# Shaping a minibinder against a DUF6673 protein

This site on a DUF6673 domain-containing protein from Lachnospiraceae poses a mixed chemical problem. Its helices present leucine, methionine and aromatic side chains alongside acids, bases and amides, so a binder has to cover greasy surface without stranding polar groups.

Target sequence: MVIHGICLDFALYNADKDTKEKYFRELEKMQHLLKNVPHGNEQEKNKYLCDSIKQMFDSIFGEGAGVEVCGEENDLLLHMDAYEQLVNEQIRQQEQYNGIMERLGSMRKRK

Starting minibinder, 73 residues: SVEEIIERLEGMGAEDAAKEAAELIEEIKDDDDVEKLLKALLEKYKDTDEYPALRIAYLTVKGKSNIRKDEEN

All complexes here are modeled, and all binding outcomes are predicted rather than measured. Each design is built on and compared with the baseline, the best design so far. Swapped residues are always the binder's, and the partners they touch are the target's.

## Design 1

Ile56 to Leu comes with Lys64 to Tyr, both in helix 4. Ile56 sits among target Leu33, Leu49, Met80 and Tyr83, while Lys64 touches Leu27 and Gln31 and forms a salt bridge with Glu28.

Taken as a pair, the swaps appear binding-neutral in the prediction, and the baseline stays. Leu56 adds Ile53, and Tyr64 keeps its neighbors without the salt bridge. New salt bridges from helix 2 may compensate.

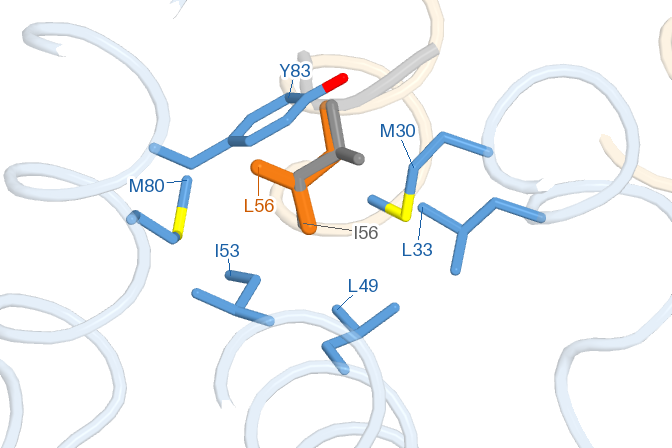
Ile56 to Leu, old side chain gray and new orange, with target residues including Leu33, Ile53 and Met80 in blue. The close-ups each come from a single predicted structure, whose polar contacts are dashed; the description keeps to bonds found in a majority of the models.

## Design 2

Helix 2 takes Ile25 to Val and Glu26 to Ala. Ile25 grazes target Gln31 and Leu34, and Glu26 hydrogen-bonds to His32.

Relative to the baseline, the swaps make the predicted interaction weaker. Neither new residue holds a steady contact. Trimming both neighbors may loosen this edge, though their effects cannot be separated.

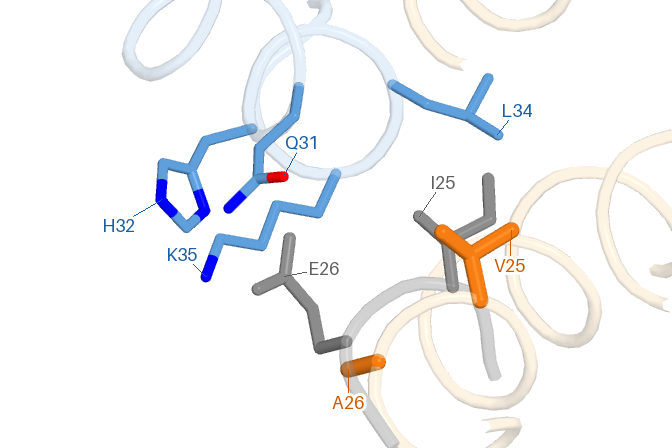
Ile25 to Val and Glu26 to Ala, with target Gln31, His32, Leu34 and Lys35.

## Design 3

Glu15 to Gln in helix 2 accompanies Thr60 to Ser in helix 4. Glu15 has no steady partner, while Thr60 lies against target Leu27, Met30 and Gln31 and hydrogen-bonds to Tyr83.

The predicted change in binding is a decrease. Gln15 brushes His39, and Ser60 keeps the same neighbors, with a backbone hydrogen bond to Tyr83. Binder Ile56 shifts from Leu33 to Met30, but no contact clearly explains the loss.

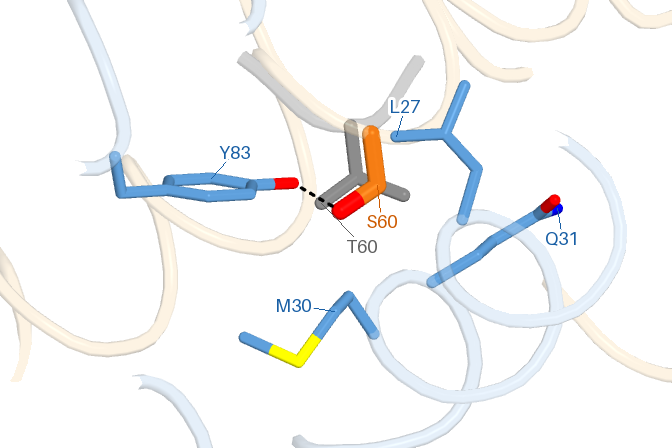
Thr60 to Ser, with target Leu27, Met30, Gln31 and Tyr83.

## Design 4

Glu26 to Asp shortens the partner of target His32, and Thr60 to Trp enlarges the residue beside Leu27, Met30, Gln31 and Tyr83.

Predicted binding is on par with the baseline, which stays. Asp26 bonds to Gln31 and Lys35, and Trp60 retains the packing, with a backbone hydrogen bond to Tyr83. Binder Lys64 loses its polar contacts, so gains and losses may cancel.

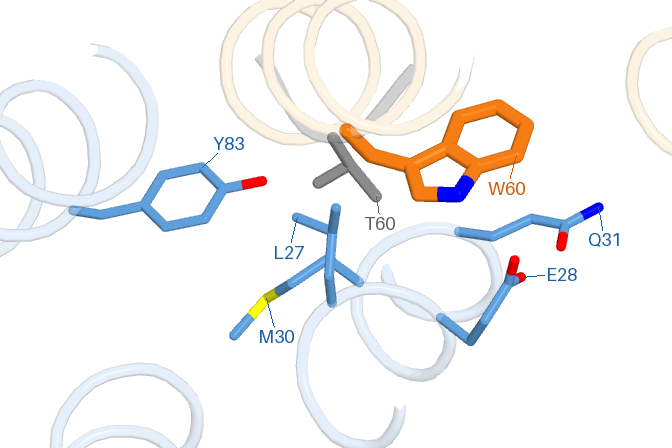
Thr60 to Trp, with target Leu27, Glu28, Met30, Gln31 and Tyr83.

## Design 5

Helix 4 takes Thr60 to Leu and Lys62 to Trp. Thr60 sits between target Leu27, Met30, Gln31 and Tyr83, while Lys62 hardly reaches Ile91.

With these swaps, computed binding comes out far weaker. Leu60 keeps its neighbors and Trp62 rests on Ile91, but binder Ala57 and Lys64 lose packing against Leu34 and Gln31, respectively. The helix may be seated less well.

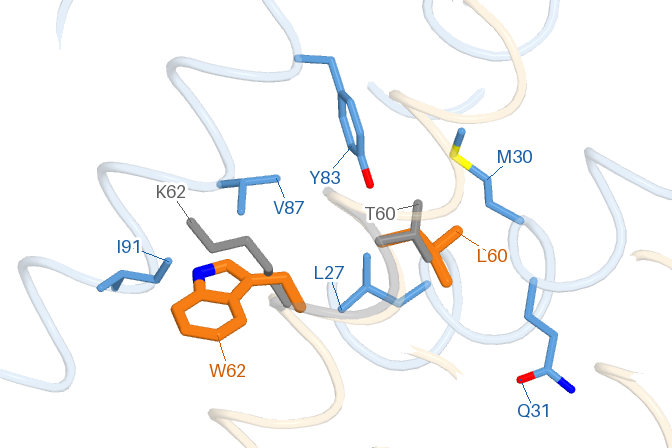
Thr60 to Leu and Lys62 to Trp, with target residues including Leu27, Tyr83 and Ile91.

## Design 6

Asn66 to Gln and Asp70 to Asn alter the end of helix 4. Asn66 touches target Ile91, and Asp70 only skims Tyr13, Gln94, Tyr97 and Asn98.

For this pair, predicted binding is higher, and both swaps enter the baseline. Gln66 spans Ile91 and Gln94, while Asn70 hydrogen-bonds to Tyr13, Asn98 and the Gln94 backbone. Unlike a carboxylate, an amide can donate hydrogen bonds, which probably suits this patch, though either swap may contribute.

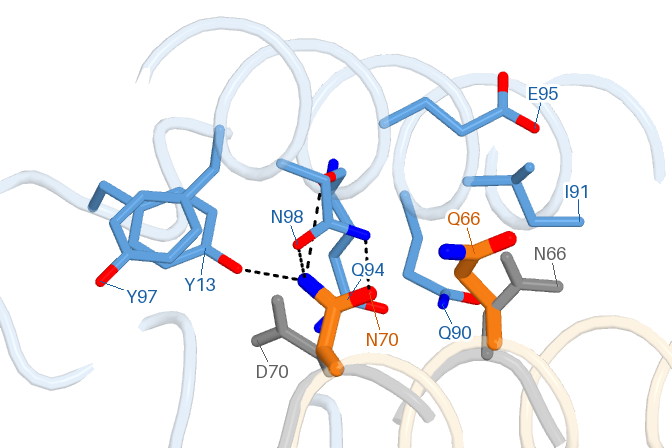
Asn66 to Gln and Asp70 to Asn, with target residues including Tyr13, Ile91, Gln94 and Asn98.

## Design 7

Ala22 to Gly in helix 2 joins Asp49 to Val in a loop. Ala22 rests on target Leu34 and Lys35, and Asp49 lies against the similarly charged Glu42.

Taken together, the swaps appear to favor binding in the model, and both are carried forward. Val49 contacts Glu42 and Lys45, plausibly relieving repulsion. Gly22 makes little contact but may let helix 2 settle closer, since binder Lys19, Glu23 and Glu26 gain contacts with Lys35.

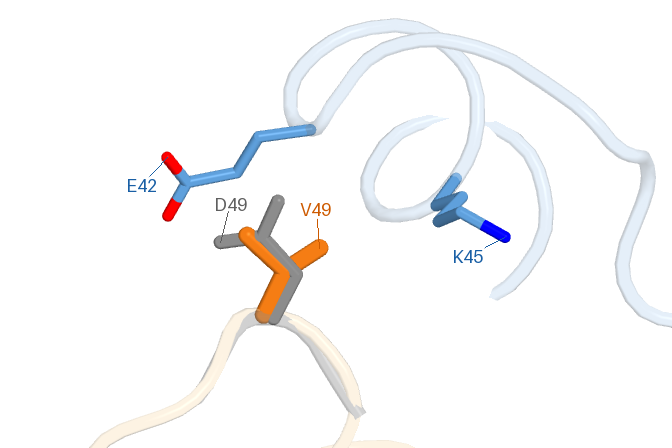
Asp49 to Val, with target Glu42 and Lys45.

## Design 8

Helix 2 takes Ala18 to Ser and Glu23 to Asp. Ala18 grazes target Leu34, and Glu23 leans on Lys35.

The predicted interaction is neither stronger nor weaker, so the baseline stays. Ser18 still grazes Leu34, and Asp23 largely withdraws from Lys35, suggesting that this packing contributes little.

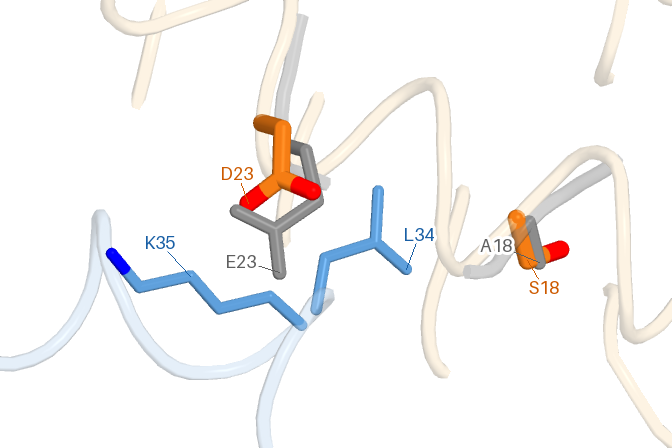
Ala18 to Ser and Glu23 to Asp, with target Leu34 and Lys35.

## Design 9

Ile56 to Thr comes with Lys62 to Glu. Ile56 occupies the pocket of target Leu33, Leu49, Met80 and Tyr83, while Lys62 skims Ile91.

The prediction shows essentially no change in binding, and neither swap is kept. Thr56 retains Leu33 and Tyr83, and Glu62 stays peripheral. The pocket seems to tolerate a smaller, uncharged branched residue.

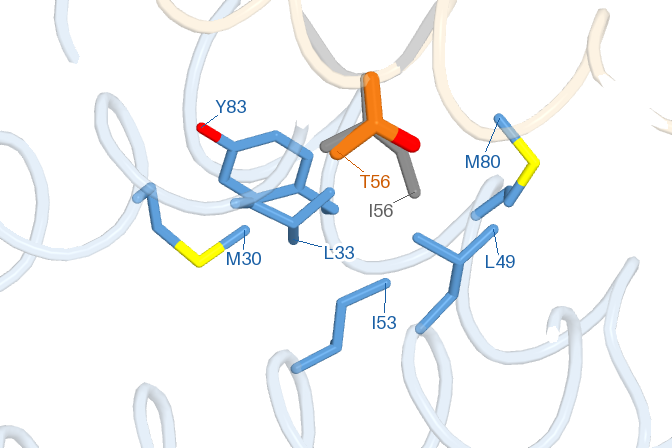
Ile56 to Thr, with target residues including Leu33, Leu49, Met80 and Tyr83.

## Design 10

The swaps are Glu15 to Tyr and, in helix 4, Glu50 to Lys. In the current baseline both glutamates form salt bridges with target Lys45, and Glu15 also hydrogen-bonds to His39.

Predicted binding is far worse than the baseline's. Tyr15 scarcely reaches Lys45, and Lys50 has no stable partner. Losing the acids around this positive charge is the likely cause.

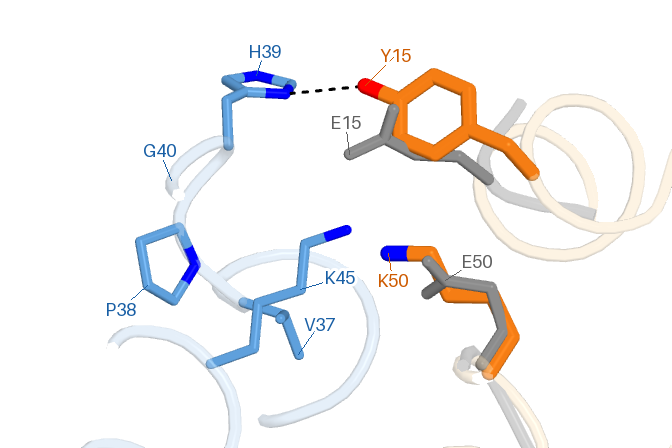
Glu15 to Tyr and Glu50 to Lys, with target residues including His39 and Lys45.

## Design 11

Helix 2 takes Glu15 to Arg and Ala21 to Pro. Glu15 engages target His39 and Lys45, while Ala21 brushes Leu34.

Modeled binding comes out much weaker. Neither new residue holds a contact, and binder Lys19 loses its bond to the Lys35 backbone. Charge reversal, distortion of the helix by proline, or both could be responsible.

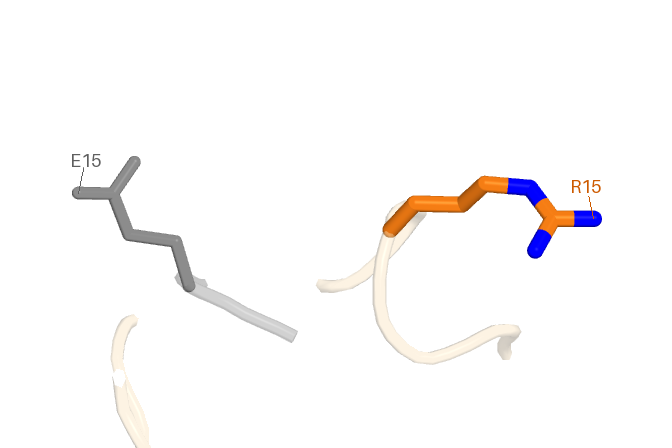
Glu15 to Arg, with the old binder laid onto the new pose and no target residue near enough to draw.

## Design 12

Glu50 to Arg replaces a partner of target Lys45, and Ile56 to Arg changes the residue among Leu33, Leu49, Met80 and Tyr83.

For these swaps, expected binding is far lower. Arg50 loses Lys45, while Arg56 hydrogen-bonds to target Ser52 amid largely nonpolar neighbors. A broken salt bridge and a buried charge are both plausible costs.

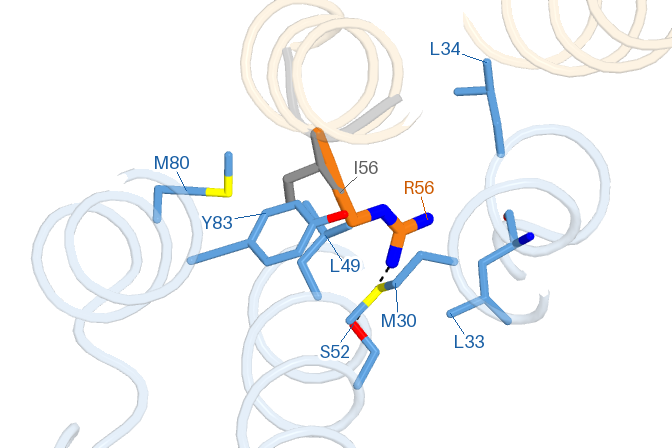
Ile56 to Arg, with target residues including Met30, Leu49, Ser52 and Met80.

## Design 13

Glu26 to Gln accompanies Ile67 to Val in helix 4. Glu26 now bonds to both target His32 and Lys35, and Ile67 rests on Phe24.

Together, the swaps appear neutral for predicted binding, and the baseline stays. Gln26 hydrogen-bonds to His32 and the Gln31 backbone, perhaps offsetting the lost salt bridge. Val67 still reaches Phe24.

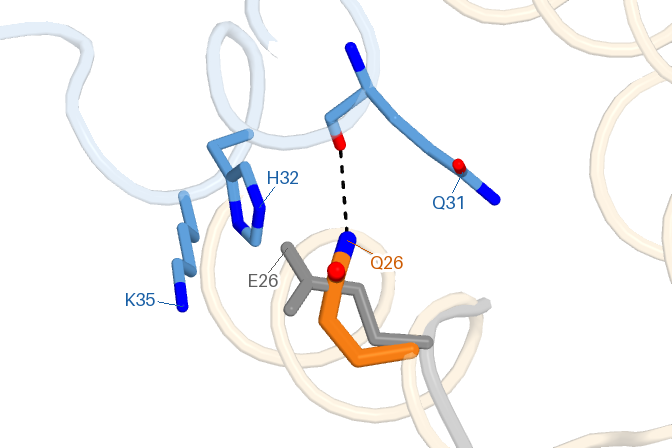
Glu26 to Gln, with target Gln31, His32 and Lys35.

## Design 14

Ala18 to Ser returns, now with Glu50 to Asp. Ala18 lightly touches target Leu34, and Glu50 pairs with Lys45.

The computed interaction is no stronger or weaker, and neither swap is kept. Ser18 remains marginal, while Asp50 preserves the salt bridge without the packing. Charge seems to matter more than length here.

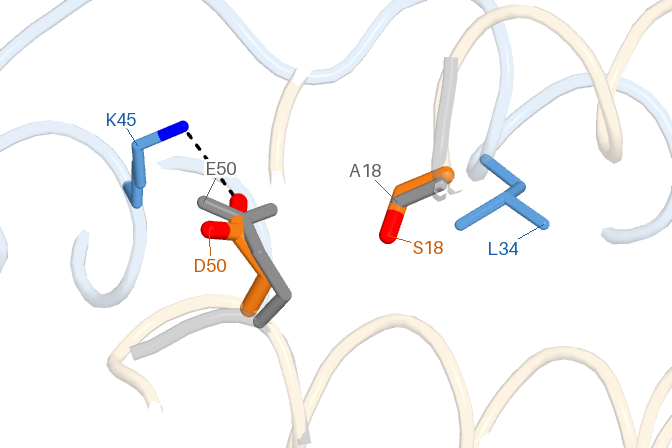
Ala18 to Ser and Glu50 to Asp, with target Leu34 and Lys45.

## Design 15

Ala18 to Lys comes with Asn70 to Gln. Ala18 borders target Leu34, and Asn70 bonds to Tyr13, Asn98 and the Gln94 backbone.

The prediction is a decrease in binding. Lys18 lies on Leu34 but brings its charge near target Lys45. Gln70 keeps Tyr13 and Asn98 and trades Gln94 for Tyr97. Either repulsion or the lost backbone bond could explain the drop.

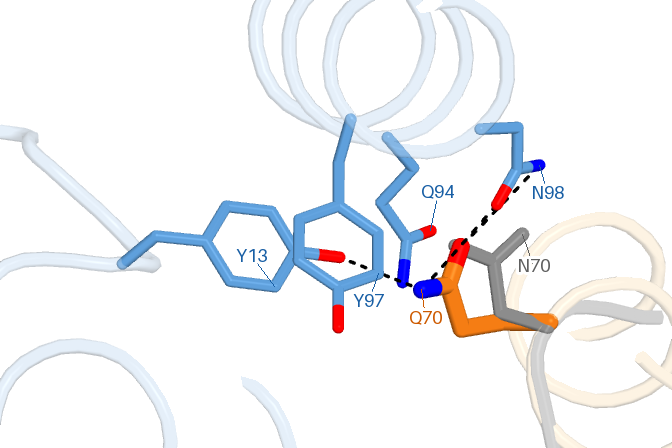
Asn70 to Gln, with target Tyr13, Gln94, Tyr97 and Asn98.

## Design 16

Glu26 to Ser joins Leu59 to Asn in helix 4. Glu26 engages target His32 and Lys35, and Leu59 covers Tyr83 and Glu84.

Predicted binding is level with the baseline, which stays. Both new residues make only glancing contacts, suggesting that neither original side chain is essential.

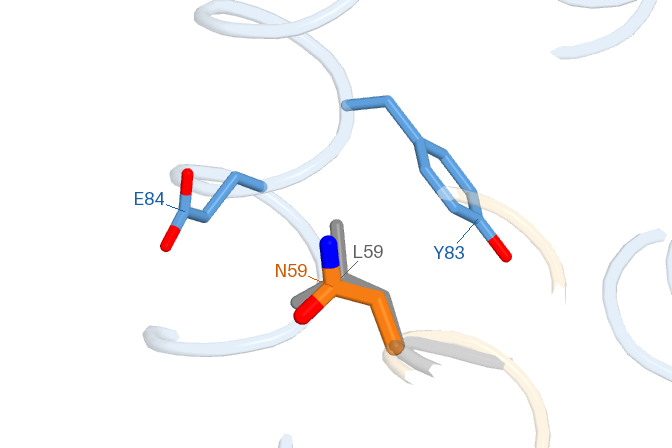
Leu59 to Asn, with target Tyr83 and Glu84.

## Design 17

Helix 4 takes Ile56 to Met and Gly63 to Asn. Ile56 sits in the nonpolar pocket, and the Gly63 backbone hydrogen-bonds to target Gln90.

Computed binding comes out far weaker than the baseline's. Met56 keeps the pocket contacts and adds Ile53, while Asn63 meets Val87, Gln90 and Ile91. Binder Gln66 loses Ile91, and Asn70 loses its bonds to Gln94 and Asn98. A side chain at position 63 may lever the helix end away, although Met56 could also contribute.

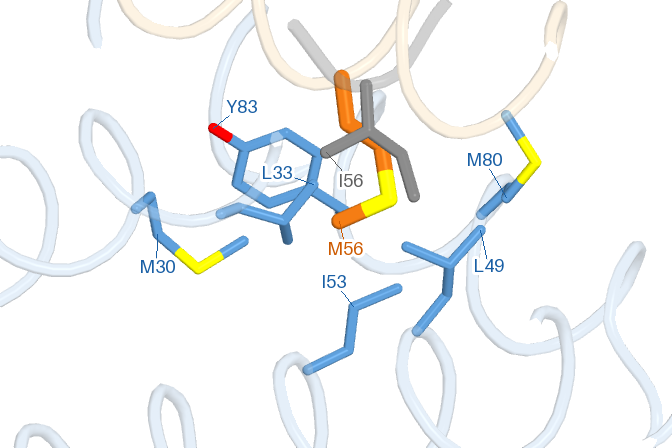
Ile56 to Met, with target residues including Leu33, Leu49, Ile53 and Met80.

## What this target wants

The best overall is design 7, predicted to bind far better than the start. It carries Ala22 to Gly, Asp49 to Val, Asn66 to Gln and Asp70 to Asn.

Final sequence: SVEEIIERLEGMGAEDAAKEAGELIEEIKDDDDVEKLLKALLEKYKDTVEYPALRIAYLTVKGKSQIRKNEEN

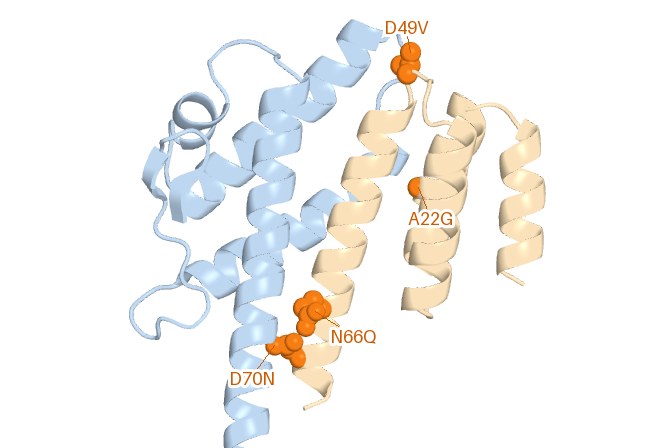
The final complex, target pale blue and binder pale orange, with side chains that differ from the start as orange spheres.

The predictions favor a helix 4 that lays Pro52, Ala53, Leu54, Ile56, Ala57 and Thr60 across the target's nonpolar surface, flanked by Arg55 and Lys64 pairing with target Glu84 and Glu28. They also favor amides at binder positions 66 and 70, acids at 15 and 50 facing target Lys45, and an uncharged residue at 49 together with glycine at 22. Binder positions 23, 59 and 67 appear more forgiving.

Because the swaps come in pairs, individual cautions are inferences. The predictions argue against positive charge near target Lys45 and, in the binder, against a charge buried at 56, proline within helix 2 and added bulk at 63.